The target is the ribosomal silencing factor RsfS: MEDSVLSTEPQAAAAAASEAAEGAAKSRPTNMVLLERILSSLDDDKAEDVVQIDLRGKTAIADFMVIATGRSSRQVAGIAEKLTDRLKQEYGILSKVEGRDTGDWVLIDTGDVIVHLFRPEVREFYQIEKLWQPGMTPGQDGA

The starting binder is a 64-residue minibinder: PPMKIVAVFNSKEEAKKKAEKLRKKYGDDYDVEIVEIDGQYKILLIVKEASKTYHGMLRYPIVQ

Backbone model:
Amino acid sequence: MEDSVLSTEPQAAAAAASEAAEGAAKSRPTNMVLLERILSSLDDDKAEDVVQIDLRGKTAIADFMVIATGRSSRQVAGIAEKLTDRLKQEYGILSKVEGRDTGDWVLIDTGDVIVHLFRPEVREFYQIEKLWQPGMTPGQDGA
Amino acid sequence: PPMKIVAVFNSKEEAKKKAEKLRKKYGDDYDVEIVEIDGQYKILLIVKEASKTYHGMLRYPIVQ
């Protein structure tokens, strides 16, 4: 007589589910934990001239802005790639990245923290840090 | 530098008045934007050829 046992799915689906579950189950960091992890990632990859700006109470765009320099377009791109990969692996954060094609200026929006990576001469050219510096005297016209 | 901060006001209304005057004077060559940071309204002149880059790459609150 017969033995009708339905086949089941192969274990490949279980392995894929395990990897997805591990990534998705990573804890969500506070803004302070996220900031510290971003700074350590930049340090691990030898980013230079790292500046952090506390945006809380100043604007609603994010909690912190981090600005850093890589020596070359290749290093800028590498720092950006490693940072975004680490945040995805450790916290499940999917960052928005702009400007990665050239490596001249890369923006990484992680939500609570916005990271700007520059080549040195590009950072000097755009000088975005000065937007956050203390203000000028009202009515002073620039030349 | 393709972006300059040319005035700062504590009043949104005063910033809007100044920005309007600057647009009339410099609008052919610059975009004029107002950003609110730390209770102050900073007026930016941005060279038009760099304007798309600044709007695409900077994350800051533009006052309309």

Every structure described here, and every gain, loss or lack of change, is computed rather than measured.

The first mutant combines p.Glu36Lys and p.Met57Val. In the starting binder, which serves as the template, Glu36 grazes target Lys58 and Thr59, while Met57, in the second helix, rests on target Glu98, Gly99, Trp105 and Val106. Against the template, the predicted binding outcome is a loss. The mutant cannot be placed reliably on RsfS. Valine may be too short for this site, although the charge reversal could also contribute.

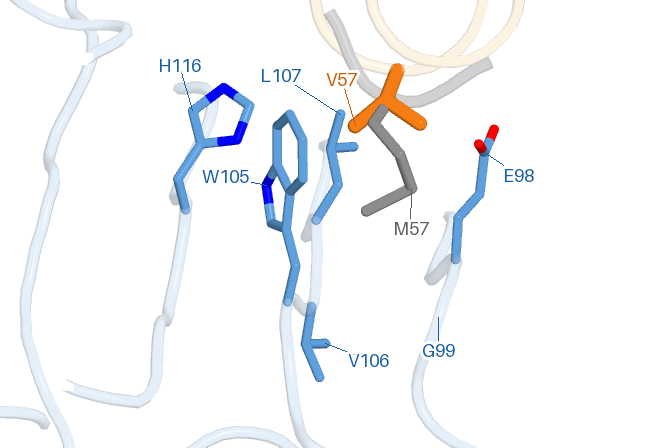
Binder p.Met57Val near target Glu98, Gly99 and Trp105, with the old side chain gray, the new one orange and target residues blue. Each close-up shows one of several predicted models, with close polar atoms joined by dashes; the description keeps to bonds found in a majority of the models.

The mutations p.Lys4Arg and p.Gln40Leu replace a first-strand lysine that hydrogen-bonds to the backbone of target Ala143 and a third-strand glutamine with no steady partner. The pair is predicted to be detrimental to binding. Arg4 has no lasting contact and Leu40 only brushes target Pro138. The lost hydrogen bond may outweigh a new salt bridge between binder Arg59 and target Glu98.

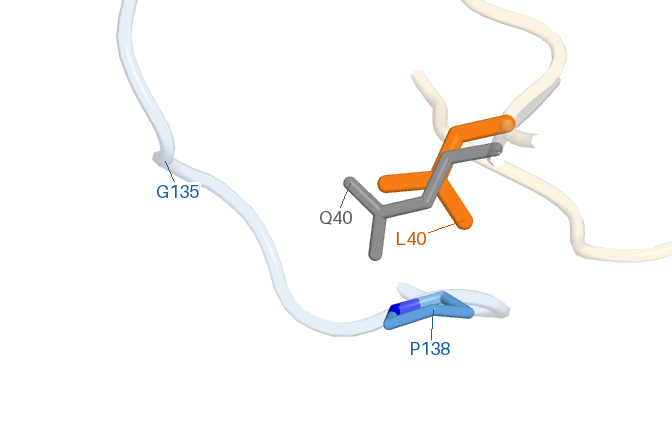
Binder p.Gln40Leu with target Gly135 and Pro138.

Next, p.Pro2Val replaces a proline lying against target Phe125 and Tyr126, and p.Arg59Val a helical arginine lying against target Leu107 and Ile114. The computed consequence is weakened binding. No dependable complex emerges, so the responsible contact cannot be identified.

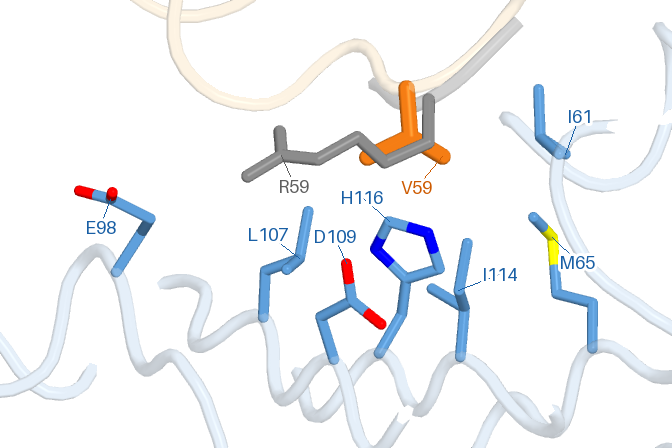
Binder p.Arg59Val with target Glu98, Leu107 and Ile114.

In the p.Pro1Ile, p.Leu58Tyr mutant, the outgoing proline skims target Phe125, Gln127 and Lys130, and the leucine packs against target Trp105 and Ile128. Compared with the template, this binder shows a predicted loss of affinity. Tyr58 keeps both partners and contacts are added elsewhere, including binder Val35 with target Leu131, so the contacts leave the loss unexplained.

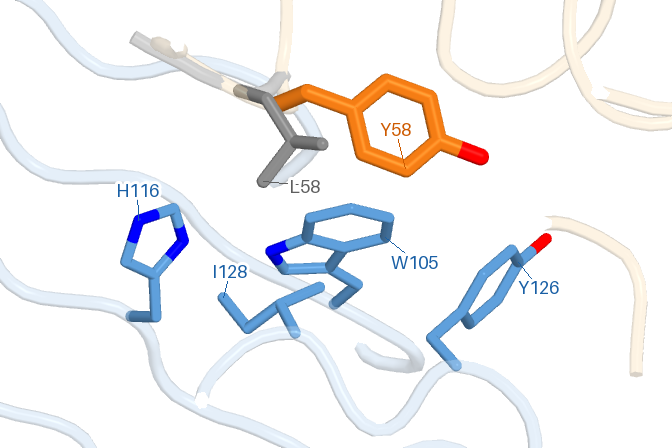
Binder p.Leu58Tyr with target Trp105 and Ile128.

The mutations p.Gly56Lys, p.Met57Phe and p.Pro61Leu all fall in the second helix, where Gly56 has no steady partner, Met57 covers the patch around target Trp105 and Pro61 meets target Ile61. The modelled complex is likely tighter than the template's, and this mutant becomes the template. Lys56 grazes target Glu98 and Gly99, Phe57 stays on the patch but trades target Val106 for Leu107, and Leu61 adds target Trp132. Binder Arg59 gives up its packing, and binder Tyr60 shifts from target Leu131 to Ile61. Broader nonpolar coverage plausibly helps, but no single mutation can be credited.

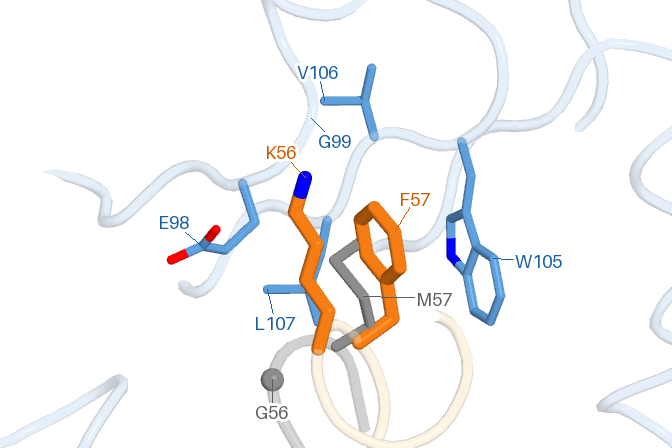
Binder p.Met57Phe and p.Gly56Lys with target Glu98, Trp105 and Leu107.

The pair p.Lys4Glu and p.Val47Ser alters two strand residues: Lys4, now just touching target Lys130, and Val47, which has no stable target contact. Relative to the template, it is expected to be neutral for binding and is not retained. Neither new residue engages RsfS steadily, consistent with a peripheral role.

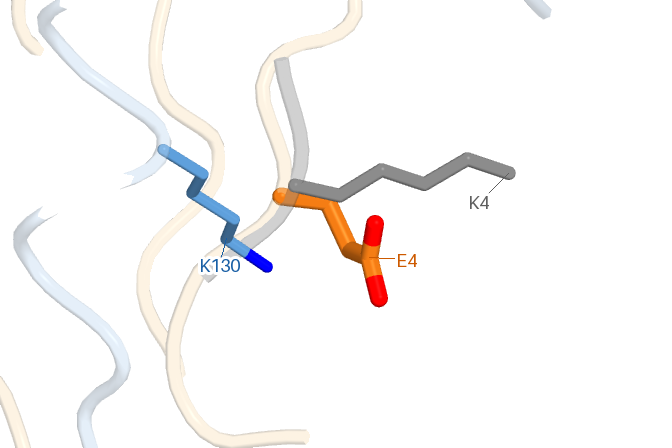
Binder p.Lys4Glu with target Lys130.

Another mutant carries p.Asn10Ile, p.Tyr54Thr and p.Phe57Asp. In the template, loop residue Asn10 touches target Pro138, Tyr54 packs against target Tyr126 and hydrogen-bonds to its backbone, and Phe57 covers the Trp105 patch. The predicted outcome is a large loss of binding. No reliable pose is found. Removing two aromatic rings and bringing a carboxylate to a largely nonpolar patch is a likely cause.

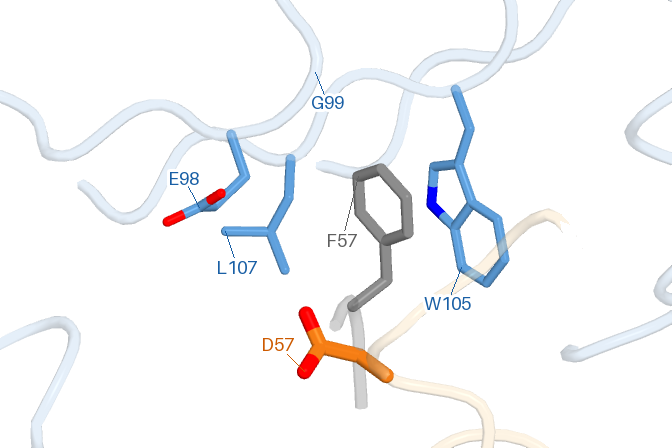
Binder p.Phe57Asp, superimposed on the template's pose, with target Glu98, Gly99, Trp105 and Leu107.

With p.Phe9Ser, p.Asn10Trp and p.Lys42Ile, the outgoing residues respectively touch target Gly139, touch target Pro138 and hydrogen-bond to the backbone of target Leu131 and Gln133. For binding, the set is computed to be neutral, and the template stands. Ser9 disengages, Trp10 keeps Pro138, and Ile42 settles on target Met136. The new packing may offset what is lost.

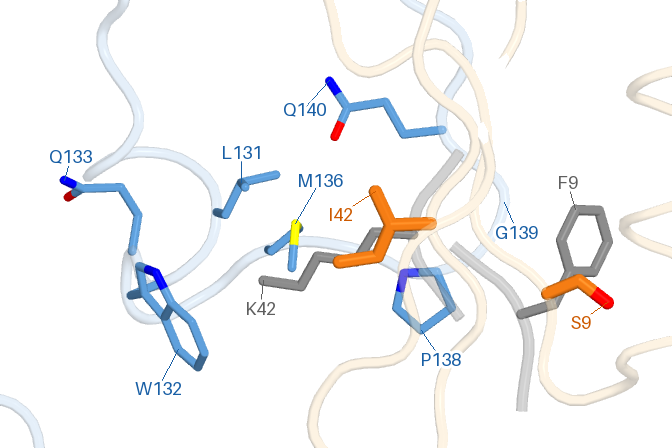
Binder p.Lys42Ile and p.Phe9Ser with target Leu131, Gln133, Met136 and Gly139.

The mutations p.Glu14His and p.Phe57Ile change a first-helix residue lacking steady contacts and the ring that spans target Glu98, Gly99, Trp105 and Leu107. The predicted consequence is greatly weakened binding. His14 merely brushes target Gln140. Of the ring's partners Ile57 keeps only Trp105, and it picks up target Ile128, suggesting that a short, branched side chain cannot cover the same surface.

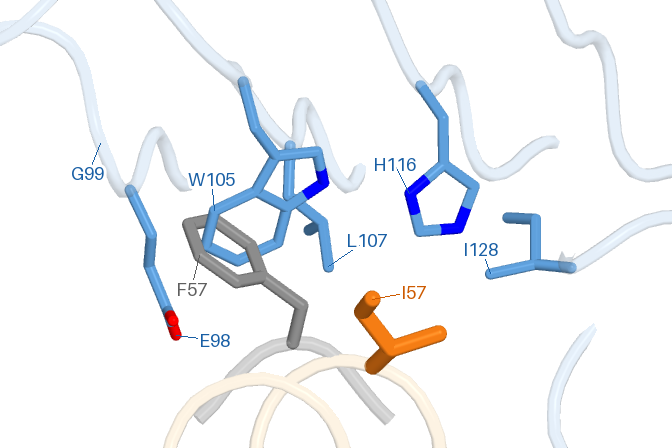
Binder p.Phe57Ile with target Trp105, Leu107 and Ile128.

Next, p.Lys4Glu is paired with p.Ile43Val. Lys4 skims target Lys130, and Ile43, in the third strand, has no steady partner. This binder shows a predicted gain in affinity over the template and replaces it. Glu4 still only skims Lys130, and Val43 makes no lasting contact, so the contacts do not explain the gain. Glutamate could relieve repulsion between the lysines, but its neutral result alongside p.Val47Ser suggests that the accompanying mutation matters.

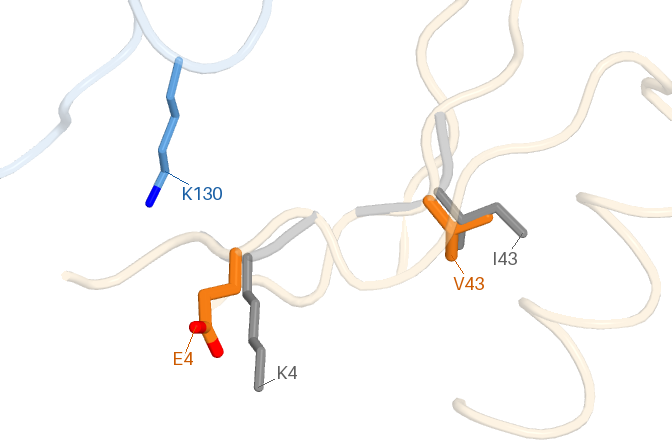
Binder p.Lys4Glu and p.Ile43Val with target Lys130.

The combination p.Leu44Glu, p.Lys56Ile and p.Phe57Leu replaces a strand leucine resting on target Leu131, a lysine grazing target Glu98 and the ring on the Trp105 patch. The modelled complex is likely far looser than the template's. Glu44 scarcely reaches Leu131, Ile56 brushes target Leu107, and Leu57 holds Trp105 but shifts toward target His116 and Ile128. Binder Met3, Tyr54 and Tyr60 lose hydrogen bonds, though Tyr60 forms another with target Asp109. Both the missing ring and a charge beside Leu131 are plausible penalties.

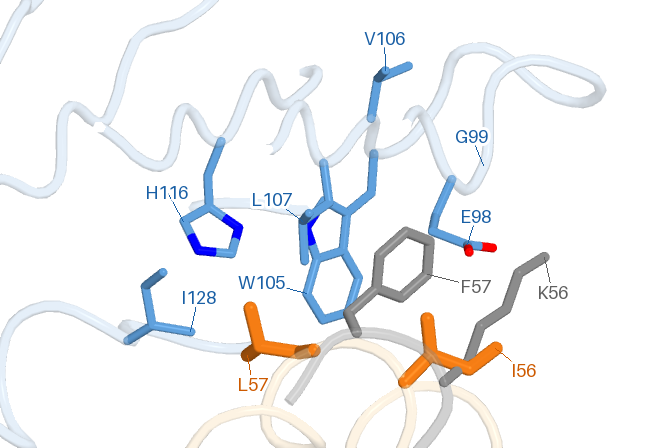
Binder p.Phe57Leu and p.Lys56Ile with target Glu98, Trp105, Leu107 and His116.

In the p.Gln40Glu, p.Phe57Met mutant, a glutamine just touching target Pro138 becomes acidic, and the ring on the Trp105 patch reverts to methionine. Relative to the template, this is expected to be detrimental to binding. Glu40 packs against Pro138, while Met57 meets target Trp105, Phe118 and Tyr126. Neighboring binder residues gain contacts, but these apparently do not make up for position 57 leaving target Glu98, Gly99 and Leu107.

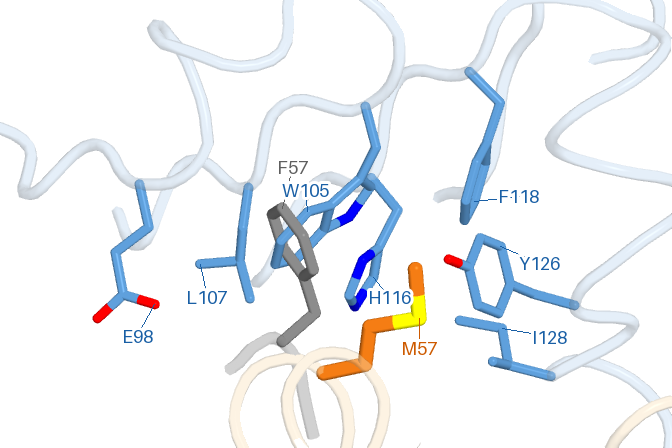
Binder p.Phe57Met with target Trp105, Phe118 and Tyr126.

The mutation p.Phe57Tyr adds a hydroxyl to that same ring, and p.Ile62Leu changes a loop residue without a steady partner. The predicted binding outcome is a wash, so the template is kept. Tyr57 preserves the ring's packing and hydrogen-bonds to the backbone of target Trp105, while Leu62 remains unengaged. The ring itself thus seems to matter more than the added bond.

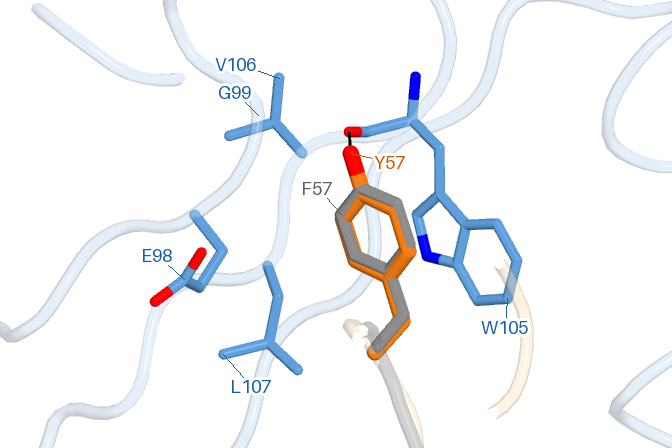
Binder p.Phe57Tyr with target Glu98, Gly99, Trp105 and Leu107.

Another mutant combines p.Val8Tyr and p.Thr53Asn. Val8, in the first strand, lies against target Met136 and Pro138 and shares a backbone hydrogen bond with target Gly139; helical Thr53 touches target Trp105 and Tyr126. For binding, the pair is computed to be detrimental. Tyr8 exchanges Pro138 for target Gly135, while Asn53 keeps both partners and adds a hydrogen bond to Tyr126. Tyrosine may be too bulky or asparagine too polar, but the contacts do not settle this.

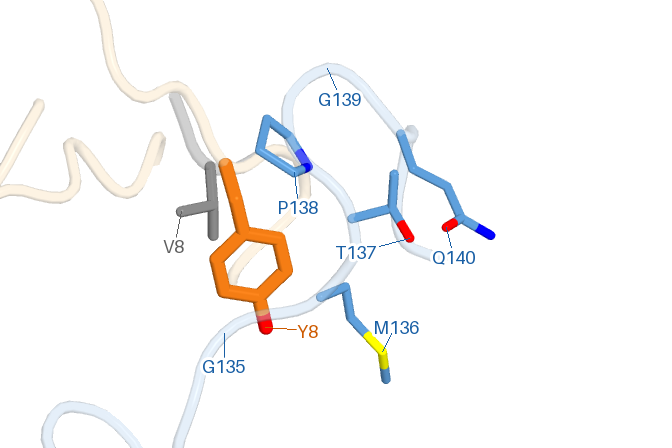
Binder p.Val8Tyr with target Gly135, Met136, Pro138 and Gly139.

The mutations p.Phe9Asn and p.Asp38Phe replace a strand phenylalanine lying on target Gly139 and a loop aspartate that packs against target Lys58 and shares a backbone hydrogen bond with it. The predicted consequence is strengthened binding, and this mutant becomes the template. Asn9 only grazes Gly139. Phe38 loses the hydrogen bond but packs against target Leu55, Lys58 and Trp132. Burying this nonpolar surface probably helps, although the two mutations are not tested separately.

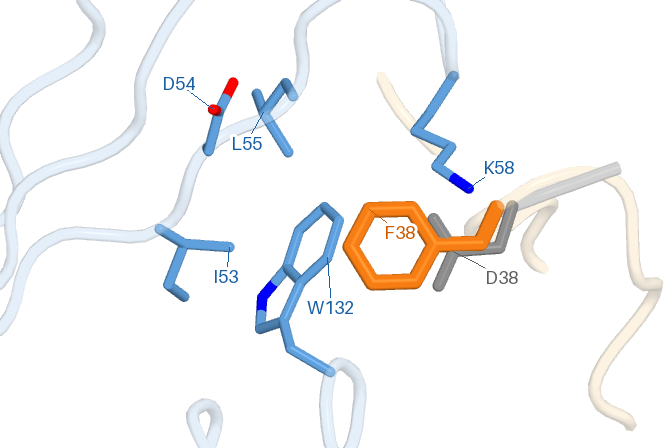
Binder p.Asp38Phe with target Leu55, Lys58 and Trp132.

With p.Lys42Leu, p.Lys56Thr and p.Leu61Phe, the outgoing residues respectively hydrogen-bond to the backbone of target Leu131 and Gln133, skim target Glu98 and Gly99, and rest on target Trp132. Compared with the template, this binder shows a large predicted loss of affinity. Leu42 trades the hydrogen bonds for packing against target Leu131 and Met136, Thr56 meets Glu98, and Phe61 adds target Ile61 and Met65. Binder Leu58, however, leaves target Trp105, and binder Tyr60 exchanges Met65 for target Asp109. Because p.Lys42Ile loses the same bonds within a neutral mutant, crowding by Phe61 is a plausible but unproven cause.

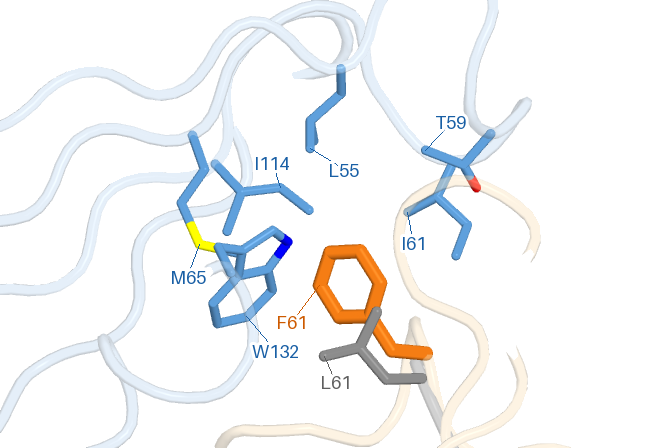
Binder p.Leu61Phe with target Ile61, Met65 and Trp132.

The best design overall carries p.Lys4Glu, p.Phe9Asn, p.Asp38Phe, p.Ile43Val, p.Gly56Lys, p.Met57Phe and p.Pro61Leu. Its interface is modelled with confidence, and it is predicted to bind far better than the starting binder.

Its sequence is: PPMEIVAVNNSKEEAKKKAEKLRKKYGDDYDVEIVEIFGQYKVLLIVKEASKTYHKFLRYLIVQ

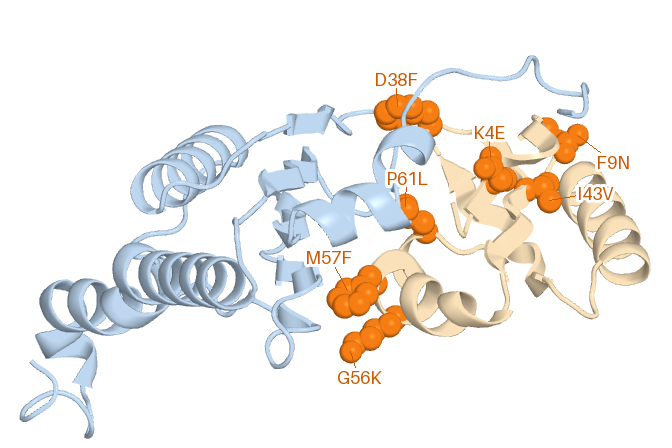
The whole final complex, with the target pale blue, the binder pale orange and side chains that differ from the start as orange spheres.

The predictions favor a binder whose second helix lays an aromatic ring, Phe or Tyr at position 57, across target Glu98, Gly99, Trp105 and Leu107. In the best design, binder Thr53, Tyr54 and Leu58 extend this coverage over target Trp105 and Tyr126, and binder Tyr60 hydrogen-bonds to target His116. Nonpolar side chains are also favored around target Leu131 and Trp132, supplied by binder Ile5, Ile37, Phe38, Leu44 and Leu61. The compact binder Val8 lies against target Met136 and Pro138, while binder Glu4 and Lys18 form salt bridges with target Lys130 and Asp141, respectively.

The predictions disfavor aliphatic or acidic residues at binder position 57. More tentatively, since each is tested only once and in combination, they also disfavor a negative charge at position 44 and bulky rings at positions 8, 58 and 61. Additional contacts alone do not ensure tighter predicted binding.